Client: A tryptophan stands out on one of the helices of my target, a coil containing protein from an unclassified Caudoviricetes virus. My binder is an antibody Fv.

The target sequence is: MKKKGKTPEALKNRPTITERILPYYQGWNLLDTRRQFNDTGAQPSSISDILEVGRLLIGTETDDLYDFCSIYVIVEAAVLKELAEERKREIEKAKRKQKHG

The starting binder is: VH: QVQLQQSGAELVKPGASVKLSCKASGYTFTDFYMNWVRQRPEQGLEWIGWIDPEDGSTQYNEKFKGKATLTTDTSSSTAYMQLSRLTSEDSAVYFCARRFLFLPFDYWGQGTLVTVSA VL: DIVMTQSPATLSVTPGDRVSLSCRASQSVNRLLHWYQQKSHESPRLLIKYASVLQSGIPSRFSGSGSGSDFTLSINSVEPEDVGVYYCQNTSGGLVTFGAGTKLELK

Folding the sequences together gives this model.
């Protein structure tokens, strides 16, 4: 289920819409550099890491942080899902090459 | 199935204004930013700006401030771009495209040709 | 502001060739670099997202690579229908920037 790109209240008072999108991009950059991987691929960021980044980027108001985290989880899940689907296609392609040789 | 259906071609005189439309279907209109892109003949893609249909907030490329005005009508799931004080340099194809936050433009409209001719 | 520099400006090819198109960002965009294909008289279409992920419906002969600031779109065996202009795009920072494009044409 796709969730809309809702804007946290703290971001609505910023002077440009670029500043309303920027924290999500900054969050992605900070969190993706520490991304964990296992046999199934890239792992989602922990809620505690997302909250720490949220506090840096938008502040400490509880409602604003919940909005930031919920939206960030949506965008991160969308990107990671598509990366995982691409990895699966690459693995299946390699298996077919081995089988048919 | 996501579709962005743009209004038909426009032939206008210099100094006039035109209002282009982009009707969205197949998704929740207010969940995505709507972007507008200009492509002049034999030229590349120029980002004009975007609008958040949820609250009407906009961001413009500095080059297009005062030239373009973006609005939406959420009841009809339609985005609009008004171009003012048209000159021959504004003759181009104009595209709408949707975007979720910092992700790429996954669906584009078919484009609207605007021709500015004396 | 991030400047996207594409090279070459034009690439003349023969069907079956393996080709590579370059896109460089003036600063790191992580993997938020996307590629679009525009055929004559058509809308651009999303080809590759996040540097390396093929959009649904795009032929497997297309691939993307790179991270940070240096990115490559590869076509491992060019088909005649691949003629068109290829644009890279970054979506970092909330603003949208396109490269100037690489025109792919047949010899």
């Amino acid at each position: 289920m796709k969730k809309k790109g809702k804007t946290p209240e703290a971001l609505k008072n910023r002077p440009t819409i670029t500043e309303r999108i920027l924290p999500y991009y900054q969050g992605w950059n900070l969190l993706d550099t520490r991304r964990q991987f296992n046999d199934t691929g890239a792992q989602p960021s922990s809620i505690s890491d997302i909250l720490e980044v949220g506090r840096l980027l938008i502040g400490t108001e509880t409602d604003d942080l919940y909005d930031f985290c919920s939206i960030y989880v949506i965008v991160e899940a969308a990107v990671l899902k598509e990366l995982a689907e691409e990895r699966k296609r690459e693995i299946e392609k390699a298996k077919r090459k081995q089988k048919h040789g | 199935q996501v579709q962005l259906q743009q209004s038909g071609a426009e032939l206008v005189k210099p100094g006039a204004s035109v209002k282009l439309s982009c009707k969205a279907s197949g998704y929740t209109f207010t969940d995505f930013y709507m972007n507008w892109v200009r492509q002049r003949p034999e030229q590349g893609l120029e980002w004009i700006g975007w609008i958040d249909p949820e609250d009407g907030s906009t961001q413009y490329n500095e080059k297009f401030k005062g030239k373009a005005t973006l609005t939406t009508d959420t009841s009809s799931s339609t985005a609009y771009m008004q171009l003012s004080r048209l000159t021959s340099e504004d003759s181009a194809v104009y595209f709408c495209a949707r975007r979720f936050l910092f992700l790429p433009f996954d669906y584009w409209g078919q484009g609207t040709l605007v021709t500015v001719s004396a | 502001d991030i400047v996207m520099t594409q090279s070459p400006a034009t690439l003349s090819v023969t069907p079956g060739d393996r080709v590579s198109l370059s896109c460089r960002a003036s600063q790191s965009v992580n993997r938020l670099l996307h590629w679009y294909q525009q055929k004559s008289h058509e809308s651009p279409r999303l080809l590759i997202k996040y540097a390396s992920v093929l959009q649904s419906g795009i032929p497997s002969r297309f691939s993307g690579s790179g991270s940070g600031s240096d990115f490559t779109l590869s076509i491992n065996s060019v088909e005649p229908e691949d003629v068109g202009v290829y644009y890279c795009q970054n979506t970092s920072g909330g603003l949208v920037t396109f490269g100037a494009g690489t025109k792919l044409e047949l010899k």

Consultant: That is target Trp28, beside Tyr24 and Tyr25. Numbering runs sequentially along each chain, with no antibody scheme. Every structure and effect on binding here comes from computation, not experiment. We compare each candidate with the baseline, the best design so far.

Client: Which way does light valine 53 to leucine shift affinity?

Consultant: Downward; affinity likely drops. Light Val53, in CDR-L2, rests against target Glu82, Leu83 and Glu86. The longer leucine may fit that helix face poorly, but the candidate cannot be placed reliably.

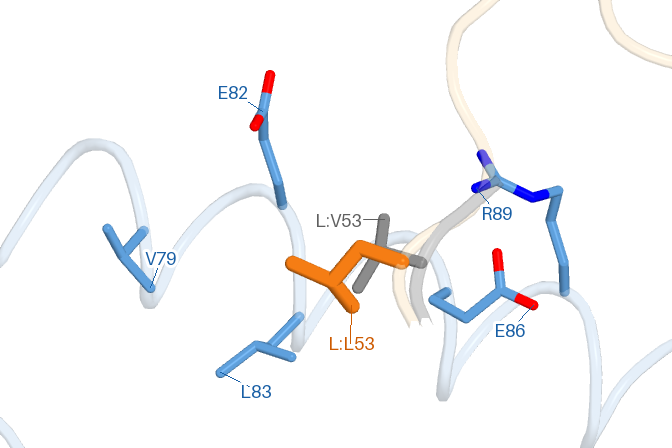
Light valine 53 to leucine, overlaid on the baseline pose near target Glu82, Leu83 and Glu86, with the old side chain gray, the new one orange and the target's residues blue. Dashes in these pictures mark polar contacts in a single prediction; the text counts only contacts that most of the models share.

Client: Does binding survive heavy threonine 30 to aspartate with heavy phenylalanine 102 to methionine?

Consultant: No, it is predicted to weaken. Heavy Thr30, in CDR-H1, only grazes target Lys4, while heavy Phe102, in CDR-H3, nestles among target Tyr24, Tyr25, Trp28 and Val75. Losing that ring is the likelier cause, but the substitutions come together and the new pose is uncertain.

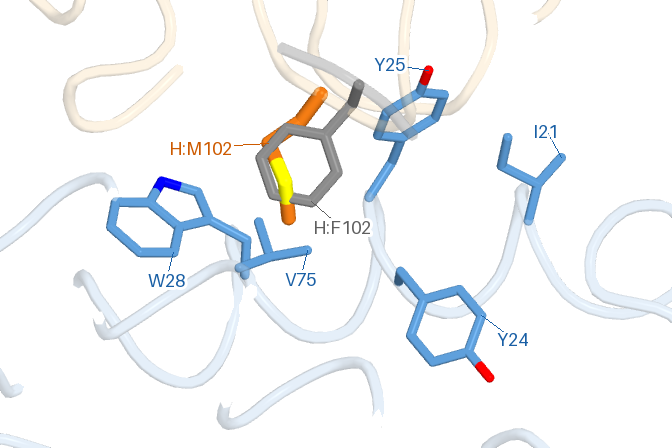
Heavy phenylalanine 102 to methionine, with target Tyr24, Tyr25, Trp28 and Val75.

Client: Explain what heavy aspartate 55 to asparagine does.

Consultant: It leaves predicted binding about unchanged. Heavy Asp55, in CDR-H2, forms a salt bridge with target Arg20. Neutral asparagine cannot, but heavy Asp52 also pairs with that arginine and may suffice. No dependable pose confirms this, and the baseline stays.

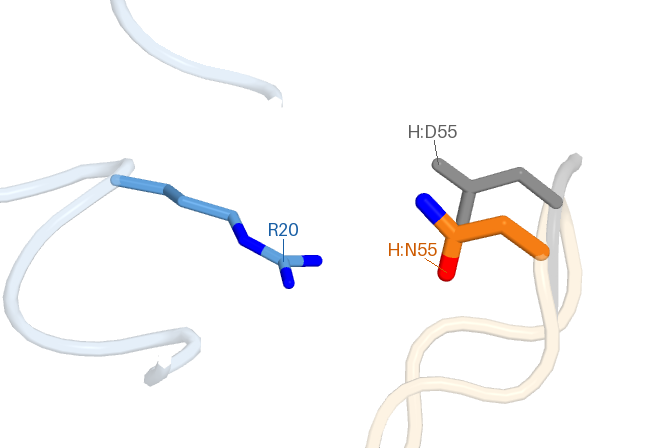
Heavy aspartate 55 to asparagine, with target Arg20.

Client: Does light lysine 49 to serine leave affinity intact?

Consultant: No, predicted affinity drops. This framework lysine lies against target Glu82 and forms a salt bridge with it. Serine lacks both the reach and the charge, a plausible explanation, although the candidate's pose is unresolved.

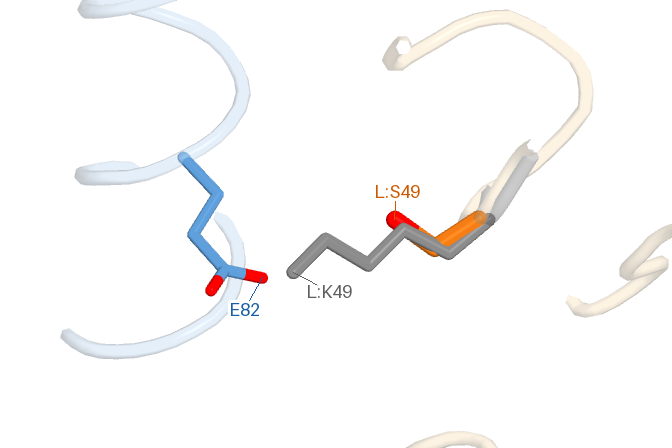
Light lysine 49 to serine, overlaid on the baseline pose beside target Glu82.

Client: Tighter or looser after heavy phenylalanine 102 to methionine alone?

Consultant: Looser, by prediction, so this substitution is costly without any change at heavy Thr30. The pose is again uncertain, but flexible methionine probably cannot replace a flat ring among the target's aromatic side chains.

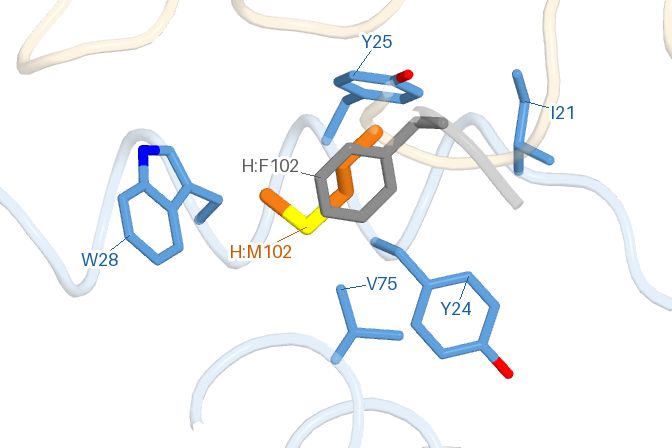
Heavy phenylalanine 102 to methionine, amid target Ile21, Tyr24, Tyr25, Trp28 and Val75.

Client: Predict the direction for light valine 53 to isoleucine with light leucine 95 to isoleucine.

Consultant: Downward; affinity likely falls. Light Val53 meets the helix carrying target Glu82, and light Leu95, in CDR-L3, leans on target Thr18. Both substitutions keep a hydrophobic side chain but alter its shape. With no trustworthy pose, I cannot apportion the loss.

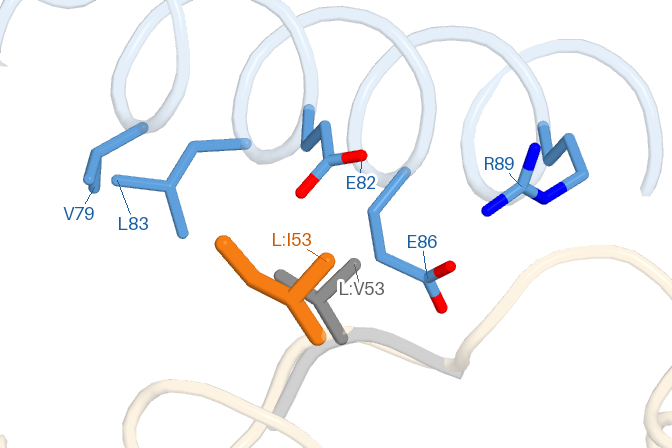
Light valine 53 to isoleucine, overlaid on the baseline pose near target Glu82, Leu83 and Glu86.

Client: Does binding survive heavy threonine 58 to valine with light glycine 94 to alanine?

Consultant: Yes, and it is predicted to improve. Heavy position 58, in CDR-H2, just brushes target Ile17 either way. Light Gly94, in CDR-L3, skims target Thr18 and Ile21, whereas alanine settles against Thr18 and makes a backbone hydrogen bond to it. Heavy Leu101 also gains contact with target Ile21. The added methyl may fill space and steady the loop, but neither substitution is isolated. Both enter the baseline.

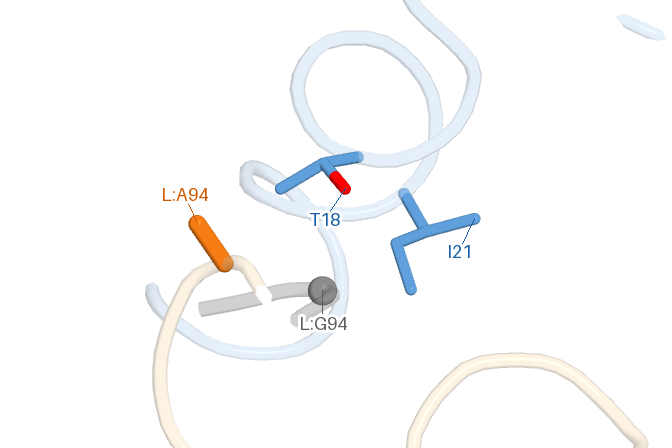
Light glycine 94 to alanine, with target Thr18 and Ile21.

Client: What does heavy tryptophan 50 to isoleucine do?

Consultant: It enhances predicted binding and joins the baseline. The CDR-H2 tryptophan covers target Ile17 and Ile21; isoleucine reaches only Ile17. Light Tyr50 regains a hydrogen bond to target Glu82, but heavy Glu54 loses its salt bridge to target Lys4, and heavy Gln59 and Leu101 lose packing on target Ile17 and Ile21, respectively. These contacts do not explain the gain.

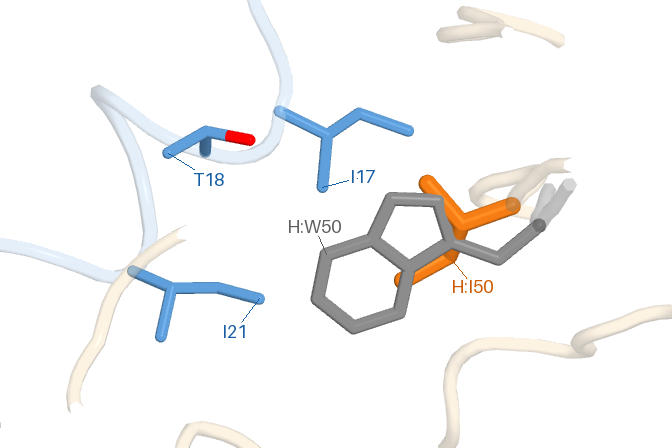
Heavy tryptophan 50 to isoleucine, with target Ile17, Thr18 and Ile21.

Client: Is affinity intact after light serine 92 to valine?

Consultant: Yes, essentially intact in the prediction. The CDR-L3 serine sits against target Tyr25, while valine only grazes target Leu22. Light Ala94 gains a backbone hydrogen bond to target Thr18 as light Tyr50 loses its bond to target Glu82. The changes may offset each other, and serine stays.

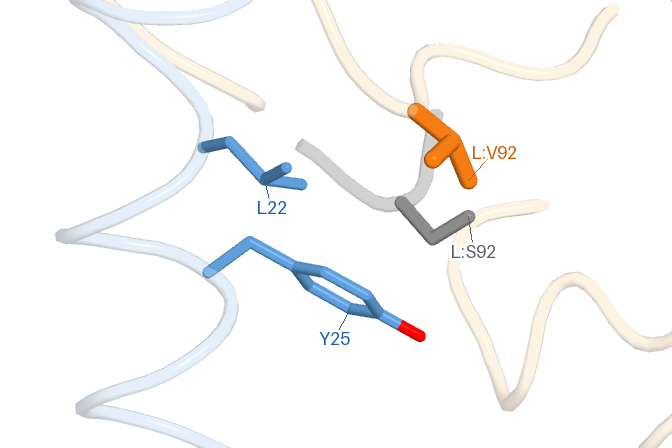
Light serine 92 to valine, with target Leu22 and Tyr25.

Client: Tighter or looser after light arginine 31 to lysine?

Consultant: Neither, really, as modelled. The CDR-L1 arginine forms a salt bridge with target Asp32, and lysine keeps the charge but holds no lasting contact. That bridge seems to contribute little. The baseline keeps arginine.

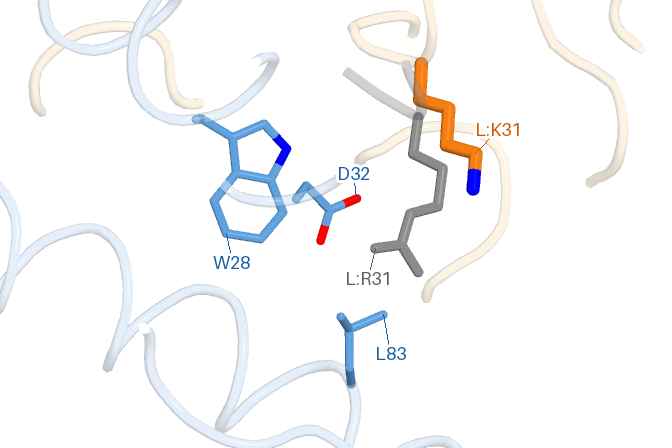
Light arginine 31 to lysine, with target Trp28, Asp32 and Leu83.

Client: Where does light glycine 93 to arginine send affinity?

Consultant: Sharply downward, by prediction. This CDR-L3 glycine lies close to target Thr18, Ile21, Leu22 and Tyr25, touching them lightly. Arginine finds no stable partner, and light Tyr50 loses its hydrogen bond, though heavy Glu54 picks up a salt bridge to target Lys12. I infer that this close, largely hydrophobic spot has no room for a long, charged side chain.

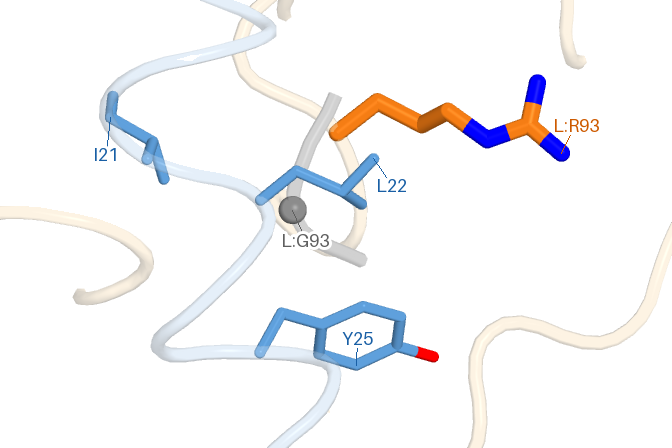
Light glycine 93 to arginine, with target Ile21, Leu22 and Tyr25.

Client: Does binding survive heavy phenylalanine 102 to glutamine?

Consultant: No, it weakens in the model. Glutamine still meets target Tyr24 and Tyr25 but gives up Trp28 and Val75. Heavy Leu103 also leaves target Val75, and heavy Gln59 loses its hydrogen bond to the backbone of target Ile17. Since hydrophobic methionine also falls short, the pocket probably favors the ring itself.

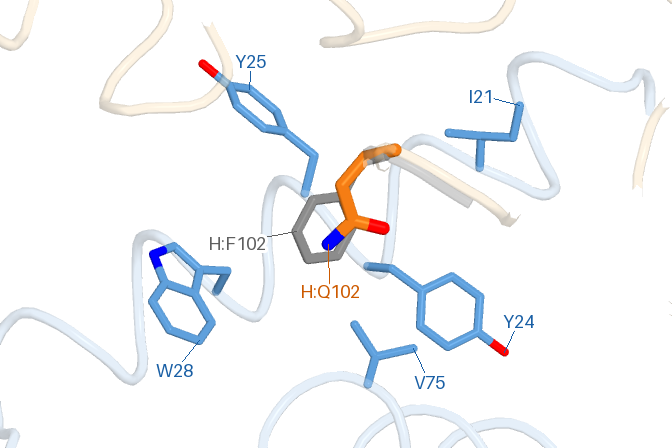
Heavy phenylalanine 102 to glutamine, with target Tyr24, Tyr25, Trp28 and Val75.

Client: Explain the effect of light asparagine 30 to glutamine.

Consultant: Predicted binding is about unchanged. In this baseline the CDR-L1 asparagine only skims target Trp28, Asn29 and Asp32; glutamine skims target Tyr25 and Asn29, and light Tyr50 loses its hydrogen bond. One loosely engaged amide replaces another, so asparagine stays.

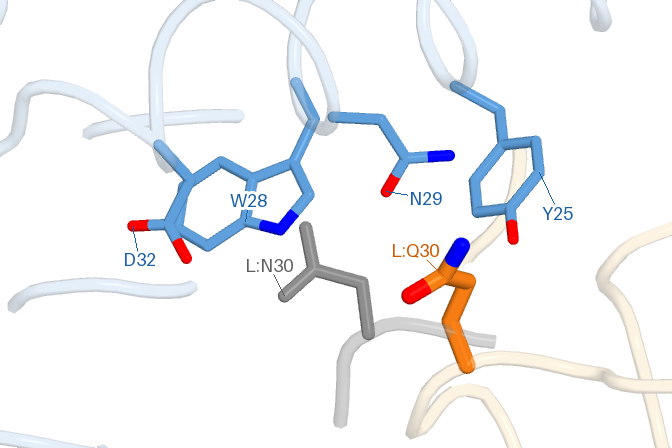
Light asparagine 30 to glutamine, with target Tyr25, Trp28, Asn29 and Asp32.

Client: Does heavy leucine 101 to phenylalanine with light leucine 95 to methionine leave affinity intact?

Consultant: Yes, computed affinity holds about level. In CDR-H3, phenylalanine keeps leucine's contacts with target Tyr24 and Val75 and adds Lys4, Ile21 and Ile71. Light position 95 grazes target Thr18 either way. Heavy Asp31 meets target Lys3, and heavy Asp52 and Glu54 pair with target Lys4. However, heavy Asp52 abandons target Arg20 and heavy Leu103 leaves target Val75. Gains and losses appear to cancel, and neither substitution is kept.

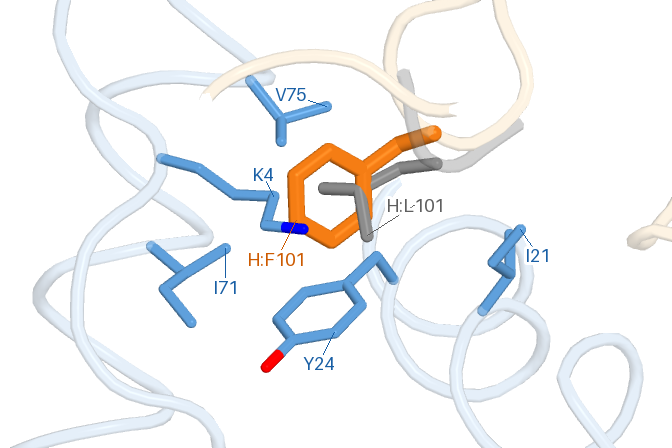
Heavy leucine 101 to phenylalanine, with target Lys4, Ile21, Tyr24, Ile71 and Val75.

Client: Tighter or looser with heavy phenylalanine 32 to tyrosine?

Consultant: Neither is expected. This CDR-H1 position makes no sustained target contact with either ring, so the added hydroxyl presumably has nothing to engage. The baseline stands.

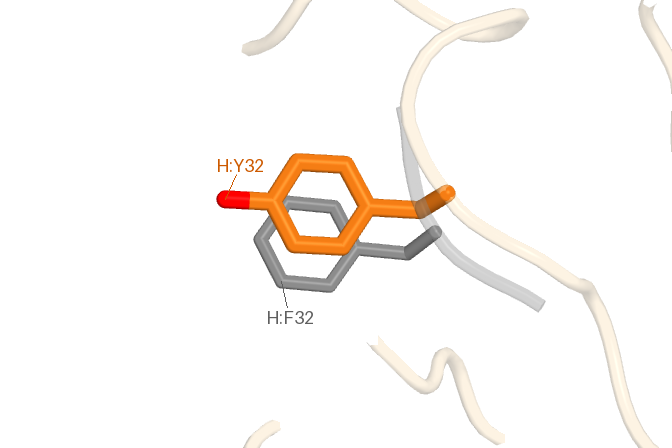
Heavy phenylalanine 32 to tyrosine, with no target residue near enough to draw.

Client: Predict how light asparagine 30 to tyrosine shifts affinity.

Consultant: Downward; affinity likely drops. Tyrosine presses against target Tyr25 and Asn29, where asparagine makes only glancing contact. Light Tyr50 loses its hydrogen bond, but it does so with the tolerated glutamine too. The contacts give no clear reason; perhaps the ring is too bulky here.

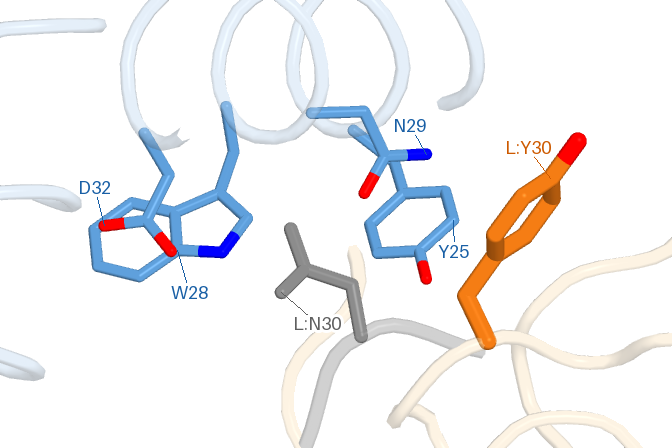
Light asparagine 30 to tyrosine, with target Tyr25, Trp28, Asn29 and Asp32.

Client: Does binding survive light valine 53 to isoleucine on its own?

Consultant: No, it is predicted to weaken. Isoleucine keeps target Leu83 and Glu86 but loses Glu82, as does the hydrogen bond from light Tyr50. Heavy Glu54 gains a salt bridge to target Lys12. Together with leucine, this suggests that even an extra carbon spoils the fit.

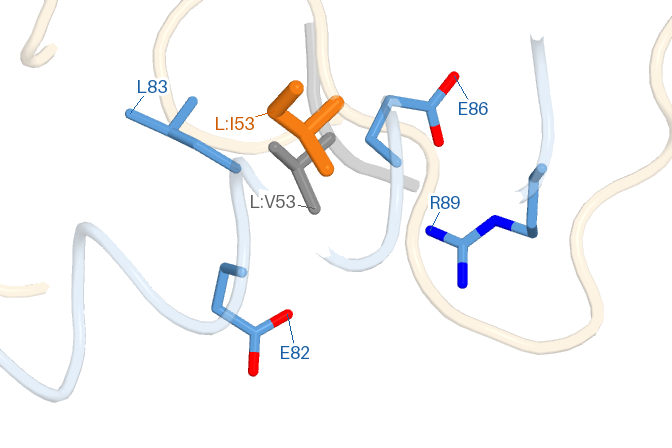
Light valine 53 to isoleucine, with target Glu82, Leu83, Glu86 and Arg89.

Client: What does light leucine 32 to phenylalanine do?

Consultant: It enhances predicted binding and becomes the baseline. The CDR-L1 leucine lies against target Tyr25 and Trp28; phenylalanine keeps both and reaches Val79, while light Arg31 settles on target Leu83. The ring seems to span the two helices better. Light Tyr50 loses its hydrogen bond here too, so that bond looks dispensable.

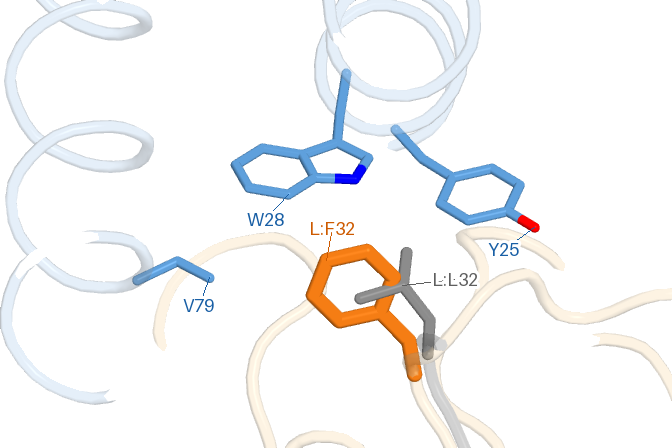
Light leucine 32 to phenylalanine, with target Tyr25, Trp28 and Val79.

Client: Which design is best overall?

Consultant: The one combining heavy Ile50 and Val58 with light Phe32 and Ala94. Its predicted binding is far better than the starting design's, and its interface is modelled with confidence.

Its sequence is: VH: QVQLQQSGAELVKPGASVKLSCKASGYTFTDFYMNWVRQRPEQGLEWIGIIDPEDGSVQYNEKFKGKATLTTDTSSSTAYMQLSRLTSEDSAVYFCARRFLFLPFDYWGQGTLVTVSA VL: DIVMTQSPATLSVTPGDRVSLSCRASQSVNRFLHWYQQKSHESPRLLIKYASVLQSGIPSRFSGSGSGSDFTLSINSVEPEDVGVYYCQNTSGALVTFGAGTKLELK

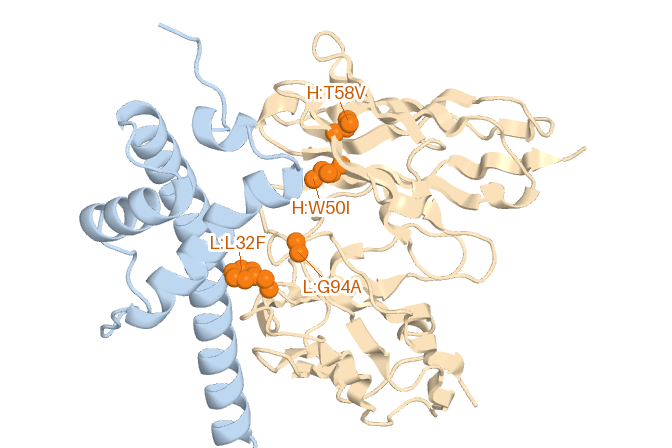
The final complex, with the target pale blue, the binder pale orange and the side chains that differ from the start as orange spheres.

Client: So what does this target want from a binder?

Consultant: The predictions favor aromatic rings at heavy 102 and light 32, against the patch formed by target Tyr24, Tyr25, Trp28, Val75 and Val79. Hydrophobic heavy Phe100, Leu101 and Leu103 surround target Val75. At target Ile17, isoleucine is preferred to tryptophan at heavy 50, alongside heavy Tyr33, while heavy Gln59 hydrogen-bonds to target Thr18. Heavy Asp52 and Asp55 meet target Arg20, though the latter's charge seems optional. The helix bearing target Glu82 suits a long, positive lysine at light 49 and a compact valine at light 53. Light Ala94 and heavy Val58 are supported only as a pair.

The predictions argue against removing the ring at heavy 102, swapping light Lys49 for serine, enlarging light Val53, placing tyrosine at light 30 and, above all, replacing light Gly93 with arginine.